User: What chemical problem does this site on the probable cobalt-precorrin-6B C(15)-methyltransferase (decarboxylating) from Methanosarcinales pose for an antibody?

Advisor: A helix lies beside an exposed strand, so a binder must satisfy backbone hydrogen-bonding groups and cover greasy side chains amid charges of both signs. All structures and outcomes here are computed predictions, plausible but unverified by measurement.

User: The target sequence is: MSEIVSVSGGPTKPEIIAVSLSKLGLQDGDRFADVGCGTGSVSIEAARIARNLTIYAIDARKEALLATEANFKSFGIENARVLAGEASELLGSGGSIDSIDCAFVGGTKNIDAILEKLVEKKTRSIVVNAVRIETVVRTIEAMKKLGIFDEVVHISVSRSAPIAGETMFKPENPVYIVVGKKQA

The starting Fv is: VH: EVQLVESGGGLVQPGGSLRLSCAASGFTFSFNDMHWVRQAPGKGLEWVASIKPYFDDTSYADSVKGRFTISADTSKNTAYLQMNSLRAEDTAVYYCARFGGPKDEYIVFVLGTGLAYWGQGTLVTVSS VL: DIQMTQSPSSLSASVGDRVTITCRASQSINRYFAWYQQKPGKAPKLLIYSADKLESGVPSRFSGSRSGTDFTLTISSLQPEDFATYYCQQYRKPPYTFGQGTKVEIK

Backbone model:
Amino acid sequence: MSEIVSVSGGPTKPEIIAVSLSKLGLQDGDRFADVGCGTGSVSIEAARIARNLTIYAIDARKEALLATEANFKSFGIENARVLAGEASELLGSGGSIDSIDCAFVGGTKNIDAILEKLVEKKTRSIVVNAVRIETVVRTIEAMKKLGIFDEVVHISVSRSAPIAGETMFKPENPVYIVVGKKQA
Amino acid sequence: EVQLVESGGGLVQPGGSLRLSCAASGFTFSFNDMHWVRQAPGKGLEWVASIKPYFDDTSYADSVKGRFTISADTSKNTAYLQMNSLRAEDTAVYYCARFGGPKDEYIVFVLGTGLAYWGQGTLVTVSS
Amino acid sequence: DIQMTQSPSSLSASVGDRVTITCRASQSINRYFAWYQQKPGKAPKLLIYSADKLESGVPSRFSGSRSGTDFTLTISSLQPEDFATYYCQQYRKPPYTFGQGTKVEIK
Repeated sequence: MSEIVSVSGGPTKPEIIAVSLSKLGLQDGDRFADVGCGTGSVSIEAARIARNLTIYAIDARKEALLATEANFKSFGIENARVLAGEASELLGSGGSIDSIDCAFVGGTKNIDAILEKLVEKKTRSIVVNAVRIETVVRTIEAMKKLGIFDEVVHISVSRSAPIAGETMFKPENPVYIVVGKKQA
Repeated sequence: EVQLVESGGGLVQPGGSLRLSCAASGFTFSFNDMHWVRQAPGKGLEWVASIKPYFDDTSYADSVKGRFTISADTSKNTAYLQMNSLRAEDTAVYYCARFGGPKDEYIVFVLGTGLAYWGQGTLVTVSS
Repeated sequence: DIQMTQSPSSLSASVGDRVTITCRASQSINRYFAWYQQKPGKAPKLLIYSADKLESGVPSRFSGSRSGTDFTLTISSLQPEDFATYYCQQYRKPPYTFGQGTKVEIK
């Protein structure tokens, strides 16, 4: 990624994006939801992997919405809609979002309702990134109740950092990638 | 149907003030950008100012910074352009305009659109 | 600020002619670029957005293209109603600057 306009918490790390998108199985022409979009970095990378996406980038934070718009323009993202509000409300009945094929969920506030609405939209594949054990457990339980739980992947990344002119690894916070799939 | 109607134009002396209004309907006003674009007699289009009411985010052309203030009243679905310290060069038809995109609630940006909706314009003449 | 240099400033053409108008941005604007048509006494009308996408209701004889920071509006067979002034605009970031305009007149 070249220059990214940042928000509180920063963009999702490249390794986490790569694994998350691999688990989603994006296809050309998919309608893709980026829930809790932050800087929009996941959507930007999704657009590099699959062509002709329809992107719905959702966040309740004004700072995130502004950063996402600026970053989408910087990276030439087309066919995207940036939506302000709580995701379960926006995914409910109404005209803003017709259907969703794949969803990435980085904002896990109200995760039970978000997952419920995504299932109602007939979403094929859902990935939830979580860092707190309680959130991971709640997400797994919600997905099992909805009949979509597939797997959880635990990712620990250590990144090189300088120390006294040499190199050591600085560990980053682990991320849990909780995968939900529509069952055939 | 999206409609934009300007008002408040007229004759004013140099150094004077005038407030333009843009009454909007047919879309969620607070989530949409509003723009002022002017055109001096026999001249081209000049973008003047914009506001994104949801973000309280304003931008201005250098030619009007410090003299013009764009604002919005979401309860009245109206954008305003307060024009102070007016100069002869400010004589123009002033249009309000909005980027294209869905009229749906909650959408604050639609990437890849241009100024699809325009009002009829209101004439401001600055002369002694 | 991003400067939009539009050319020519005017041209004369006959009905049926192919007309080409160009606009250059002073820095990268990706595809955040539009063409407008304006007739005397009327507000501008959006023709092309996102560099090459036709606005609803615009005849197919109008087309747009992009090569880097160079943008082109083409009218494949000029019609009587196409005699107007044309403006380009970048909307990548404020100030959302317009080109100086191209007046298309009857030869």

Advisor: HC and LC mark the antibody's heavy and light chains, each numbered sequentially. Residues without a chain label are the target's. Each candidate is built on the incumbent, the best design so far.

User: Would a candidate with HC F55→K and HC I107→F beat the starting design?

Advisor: Probably not; it is predicted to fall far short. HC F55 originally covers K62, L65 and L66, while HC I107 rests against R81 and L83. Lysine beside K62 could be repelled, and phenylalanine could crowd the strand, but no reliable binding pose emerges to check either idea.

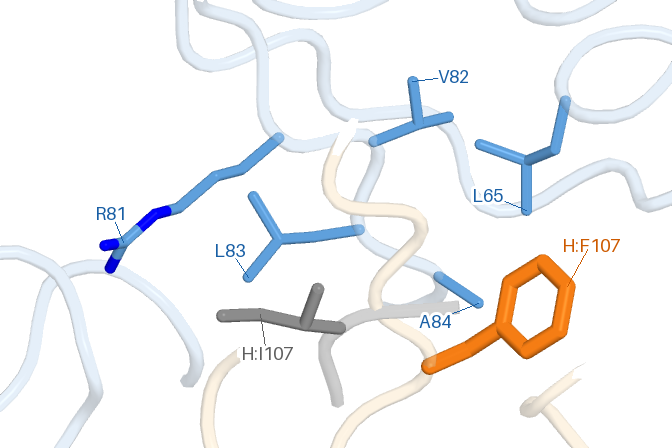
HC I107→F near R81, V82 and L83, with the old side chain gray, the new one orange and target residues blue. The close-ups each come from a single predicted structure, whose polar contacts are dashed; some don't hold up in repeat predictions, and the text doesn't count them.

User: Do HC E105→N and HC F109→Y favor binding or disfavor it?

Advisor: They disfavor it in the model. HC F109 lies against L65, E69 and V82 and pairs with the V82 backbone; tyrosine gives all this up for R81, perhaps because its hydroxyl fits poorly there. HC N105 also loses the main-chain hydrogen bond to S96.

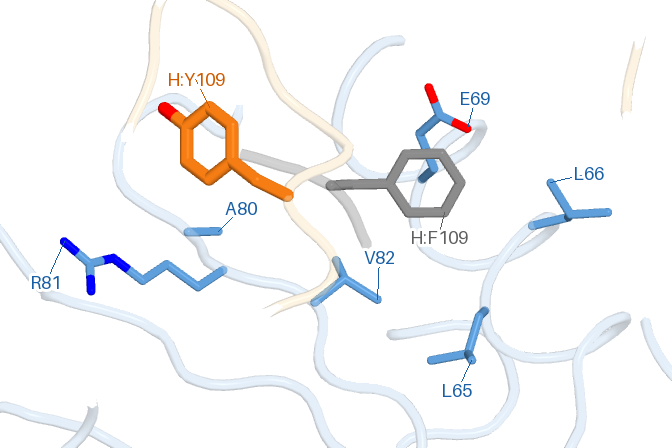
HC F109→Y with L65, E69, R81 and V82.

User: What are HC E105→W and HC F109→L likely to do to binding?

Advisor: Likely nothing much. Leucine loses L65 but keeps E69, V82 and the backbone pairing, suggesting that a smaller hydrophobe can serve here. Tryptophan finds no lasting partner in place of S96. The incumbent stays.

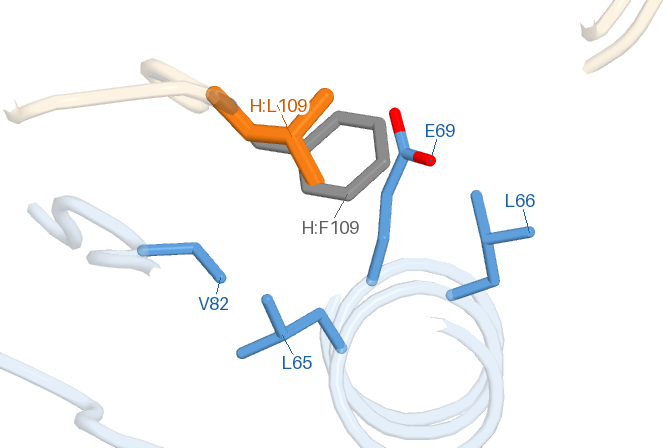
HC F109→L with L65, E69 and V82.

User: How does HC Y54→R with HC V108→R compare with the incumbent?

Advisor: Its predicted affinity falls far below, with no trustworthy pose. Both original residues touch A84; HC Y54 also meets K62, and HC V108 pairs with V82. Long cationic side chains may suit neither spot, though their effects cannot be separated.

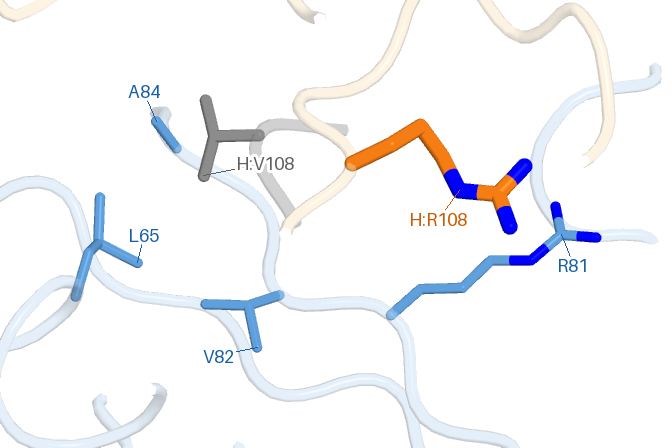
HC V108→R with L65, V82 and A84.

User: Any binding penalty from HC V108→L and LC Y32→D?

Advisor: Yes, a large predicted penalty. Leucine keeps the backbone pairing, but its side chain leaves V82 and A84 for L65. Aspartate only grazes K73, losing tyrosine's contact there and its hydrogen bonds to the F72 and I77 backbone. Either loss could matter.

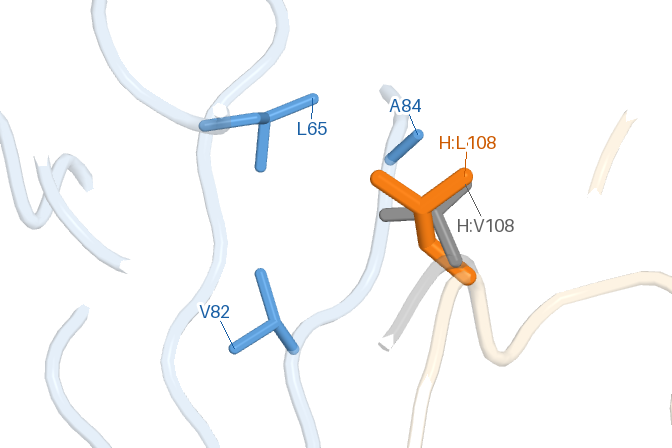
HC V108→L with L65, V82 and A84.

User: If built, would HC F55→I with LC R92→W outdo the incumbent?

Advisor: Probably not; the model puts it far behind. Isoleucine holds K62 and L66 but misses L65. Tryptophan keeps K73, adding a hydrogen bond to it and contact with S74. HC V108 and HC L111 also lose packing along the strand, which may outweigh those gains.

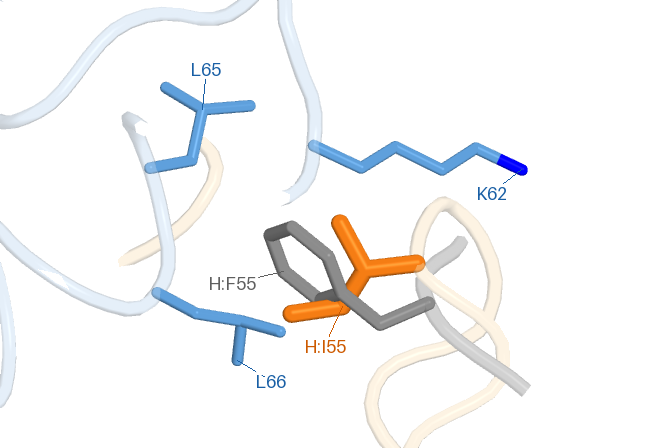
HC F55→I with K62, L65 and L66.

User: Which way do HC Y54→R and HC I107→K push binding?

Advisor: Strongly against it, by prediction. Arginine loses K62 and merely brushes A84 and G85, while lysine leaves R81 and hardly reaches L83. Each puts a positive charge near a target cation, a plausible reason for the retreat.

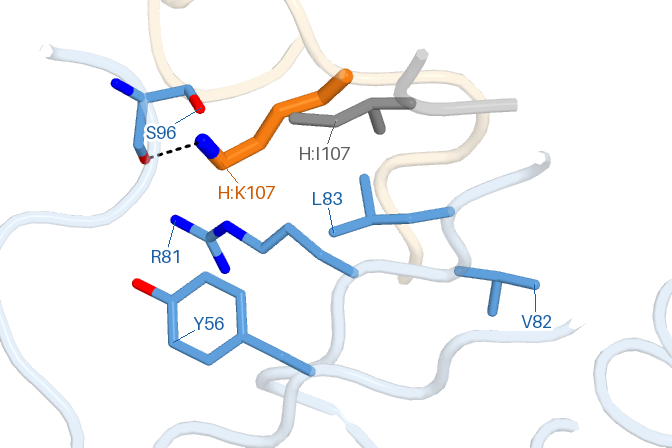
HC I107→K with R81, V82 and L83.

User: What should I expect from HC L111→K and LC R92→E?

Advisor: Likely much weaker binding, and the pose is uncertain. HC L111 normally nestles among F72, K73 and A80 and pairs with the A80 backbone, so lysine would presumably bury a charge. Glutamate might attract K73, which LC R92 touches, but evidently offers no rescue.

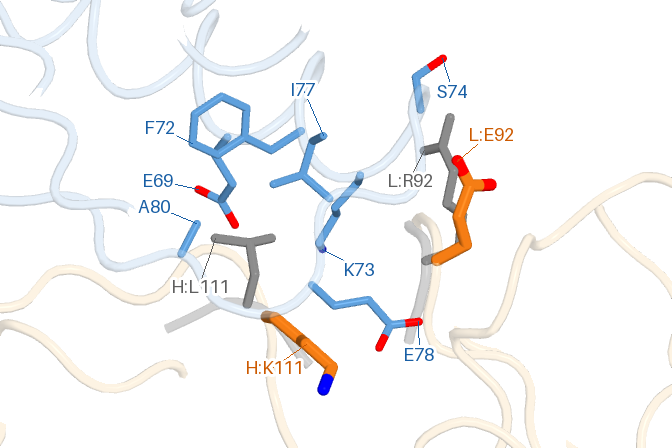
HC L111→K and LC R92→E with F72, K73 and A80.

User: Where does HC V108→P with LC R31→L stand against the incumbent?

Advisor: Far below it in modelled affinity. Proline has no backbone NH to donate, which probably explains why the V82 pairing disappears, and the neighboring HC Y106 bond to A84 goes too. Leucine still touches E78 but cannot form arginine's salt bridge.

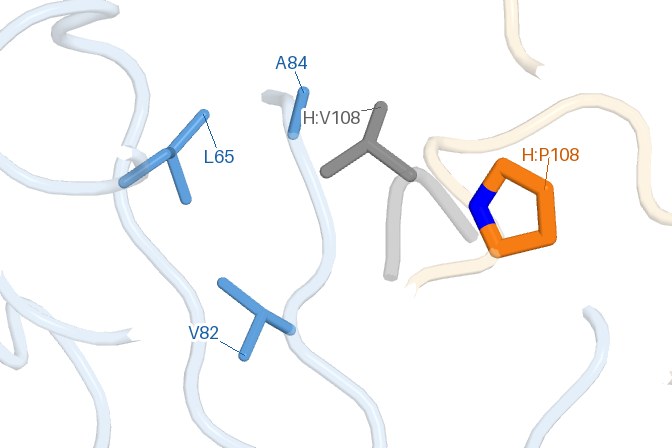
HC V108→P with V82 and A84.

User: Is there a cost to LC N30→H and LC R92→F?

Advisor: None; they bring a predicted bonus, and this candidate becomes the incumbent. Histidine gives up the bond to the K73 backbone, keeps the one to S74 and lies against S74 and G76. Phenylalanine contacts K73 and S74, and its main chain bonds to K73. The rings may cover this helix end better, though neither earns the credit alone.

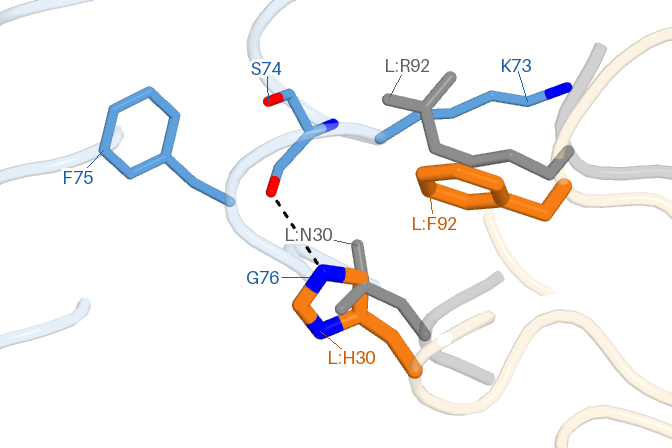
LC N30→H and LC R92→F with K73, S74 and G76.

User: Would HC F31→Y with LC F92→Y beat this new incumbent?

Advisor: Probably not; they are predicted to be even. HC F31 only skims A84, and tyrosine makes no stable contact. LC Y92 retains both interactions with K73 while losing S74, so the added hydroxyls seem to contribute little.

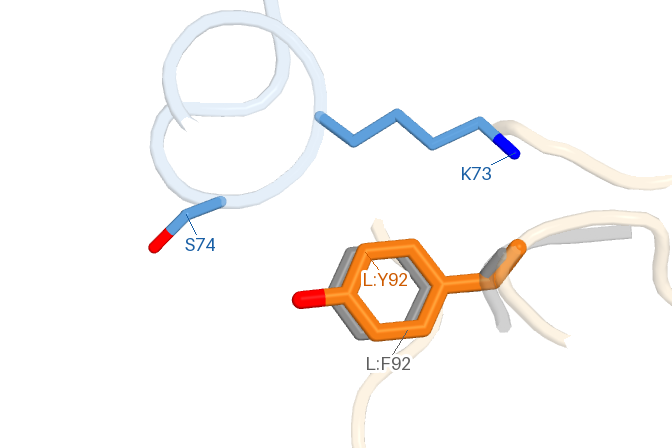
LC F92→Y with K73 and S74.

User: Do HC Y106→H and LC F92→Y help or hurt?

Advisor: Neither, the model suggests, so the incumbent stands. Histidine preserves the backbone pairing with A84 and the contact with L90, suggesting a smaller ring suffices. LC Y92 again holds K73 without S74.

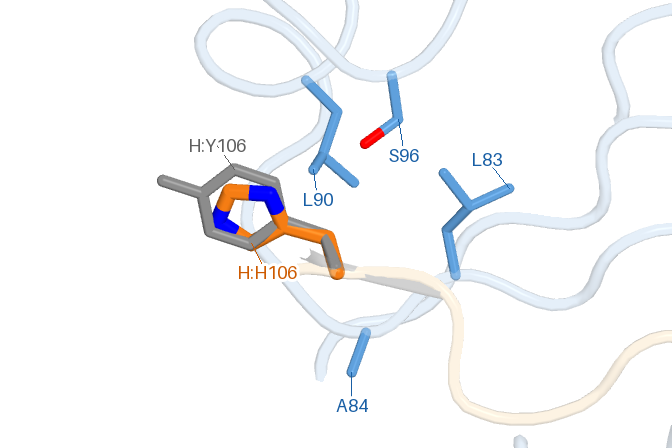
HC Y106→H with A84 and L90.

User: What is the likely effect of HC F55→Y and LC F92→S?

Advisor: Likely diminished binding. Tyrosine still covers K62, L65 and L66, although nearby HC F109 loses both leucines and HC D33 approaches the like-charged E69. Serine scarcely reaches K73 and loses S74. Both the lost ring and the shifted packing could contribute.

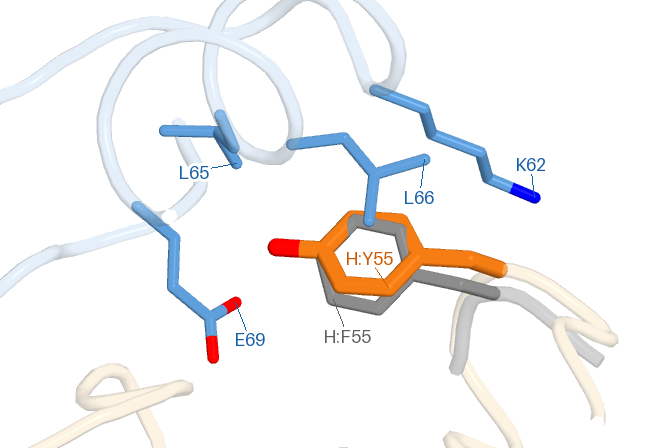
HC F55→Y with K62, L65 and L66.

User: How does the affinity of HC F31→R with HC V110→D compare?

Advisor: It is predicted to outperform the incumbent, and takes its place. Both old residues make only glancing contact, with A84 and A80 respectively. Now arginine donates a hydrogen bond to the A84 backbone, and aspartate forms a salt bridge with R81. Underused positions gain complementary partners, which plausibly explains the improvement.

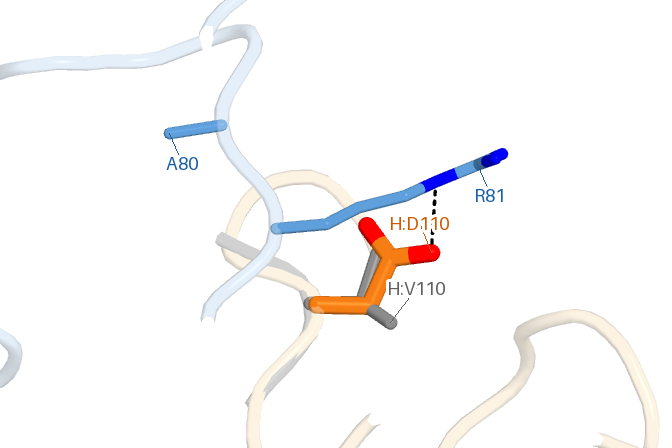
HC V110→D with A80 and R81.

User: Any penalty from HC N32→R and LC Y32→F?

Advisor: None; the model shows a gain, and both replacements are carried forward. Phenylalanine sacrifices the hydrogen bond to the I77 backbone but spreads its contact from K73 to G76, I77 and E78, perhaps settling closer without the hydroxyl. HC position 32 has no persistent contact before or after, so contacts cannot explain any share it has.

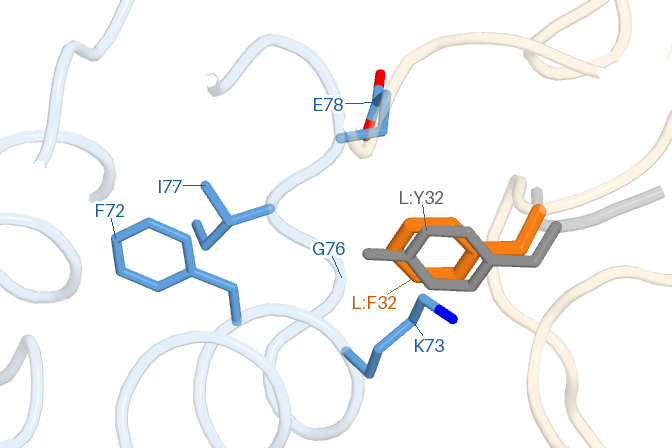
LC Y32→F with K73, G76, I77 and E78.

User: Would HC Y54→E with HC Y106→M bind better than the incumbent?

Advisor: Probably not; it is expected to trail badly. Glutamate keeps K62 but loses A84. Methionine keeps the A84 pairing and L90 but drops L83 and E89, which tyrosine reaches in the incumbent. HC R31 also loses its A84 bond, so the rings may help support neighboring contacts.

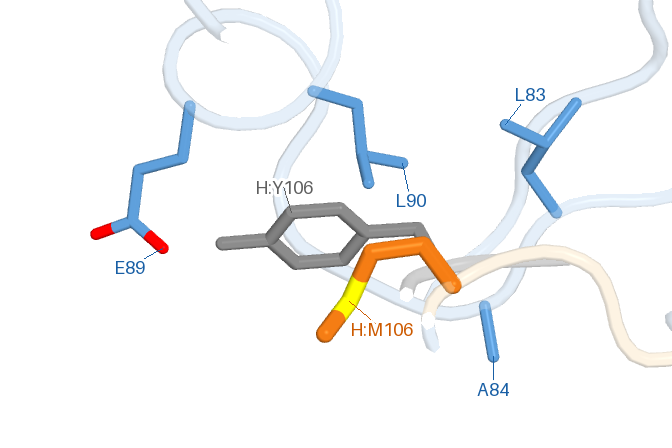
HC Y106→M with L83, A84, E89 and L90.

User: Are HC F55→E and LC R31→A favorable or unfavorable?

Advisor: Very unfavorable in the prediction, with no dependable pose. Glutamate might attract K62, but would place a charge against L65 and L66 where the ring sat. Alanine cannot bridge to E78.

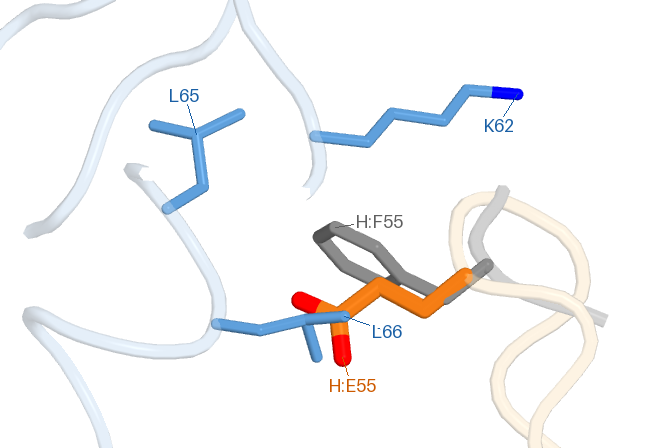
HC F55→E, laid onto the earlier design's pose, with K62, L65 and L66.

User: Which design comes out best overall?

Advisor: The one carrying HC F31→R, HC N32→R, HC V110→D, LC N30→H, LC Y32→F and LC R92→F. It is predicted to bind far better than the start, with a confidently modelled interface.

Its sequence is: VH: EVQLVESGGGLVQPGGSLRLSCAASGFTFSRRDMHWVRQAPGKGLEWVASIKPYFDDTSYADSVKGRFTISADTSKNTAYLQMNSLRAEDTAVYYCARFGGPKDEYIVFDLGTGLAYWGQGTLVTVSS VL: DIQMTQSPSSLSASVGDRVTITCRASQSIHRFFAWYQQKPGKAPKLLIYSADKLESGVPSRFSGSRSGTDFTLTISSLQPEDFATYYCQQYFKPPYTFGQGTKVEIK

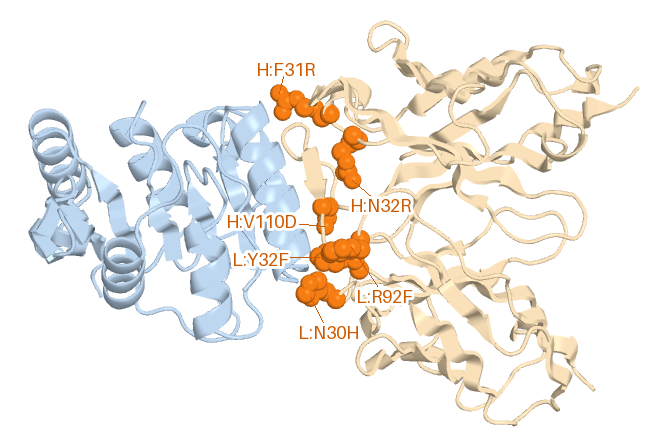
The final complex, with target pale blue, binder pale orange and side chains changed from the start as orange spheres.

User: So what does this target want from a binder?

Advisor: The predictions favor an extended HC third hypervariable loop that pairs with the target backbone at A84, V82 and A80 through HC positions 106, 108, 109 and 111. They favor a ring at HC 106, isoleucine at HC 107, compact valine at HC 108, phenylalanine or perhaps leucine at HC 109, and leucine at HC 111.

Around that core, they prefer HC Y54 and HC F55 over K62 and the adjacent nonpolar patch, and rings at LC 30, 32 and 92 around K73 to E78. Charges do best with a clear partner: HC D110 with R81, LC R31 with E78, and HC R31 with the A84 backbone.

They disfavor charges replacing the hydrophobic contacts, proline within the paired strand, and small polar residues in place of the LC rings. Because every candidate changes two positions, these preferences for individual residues remain inferences.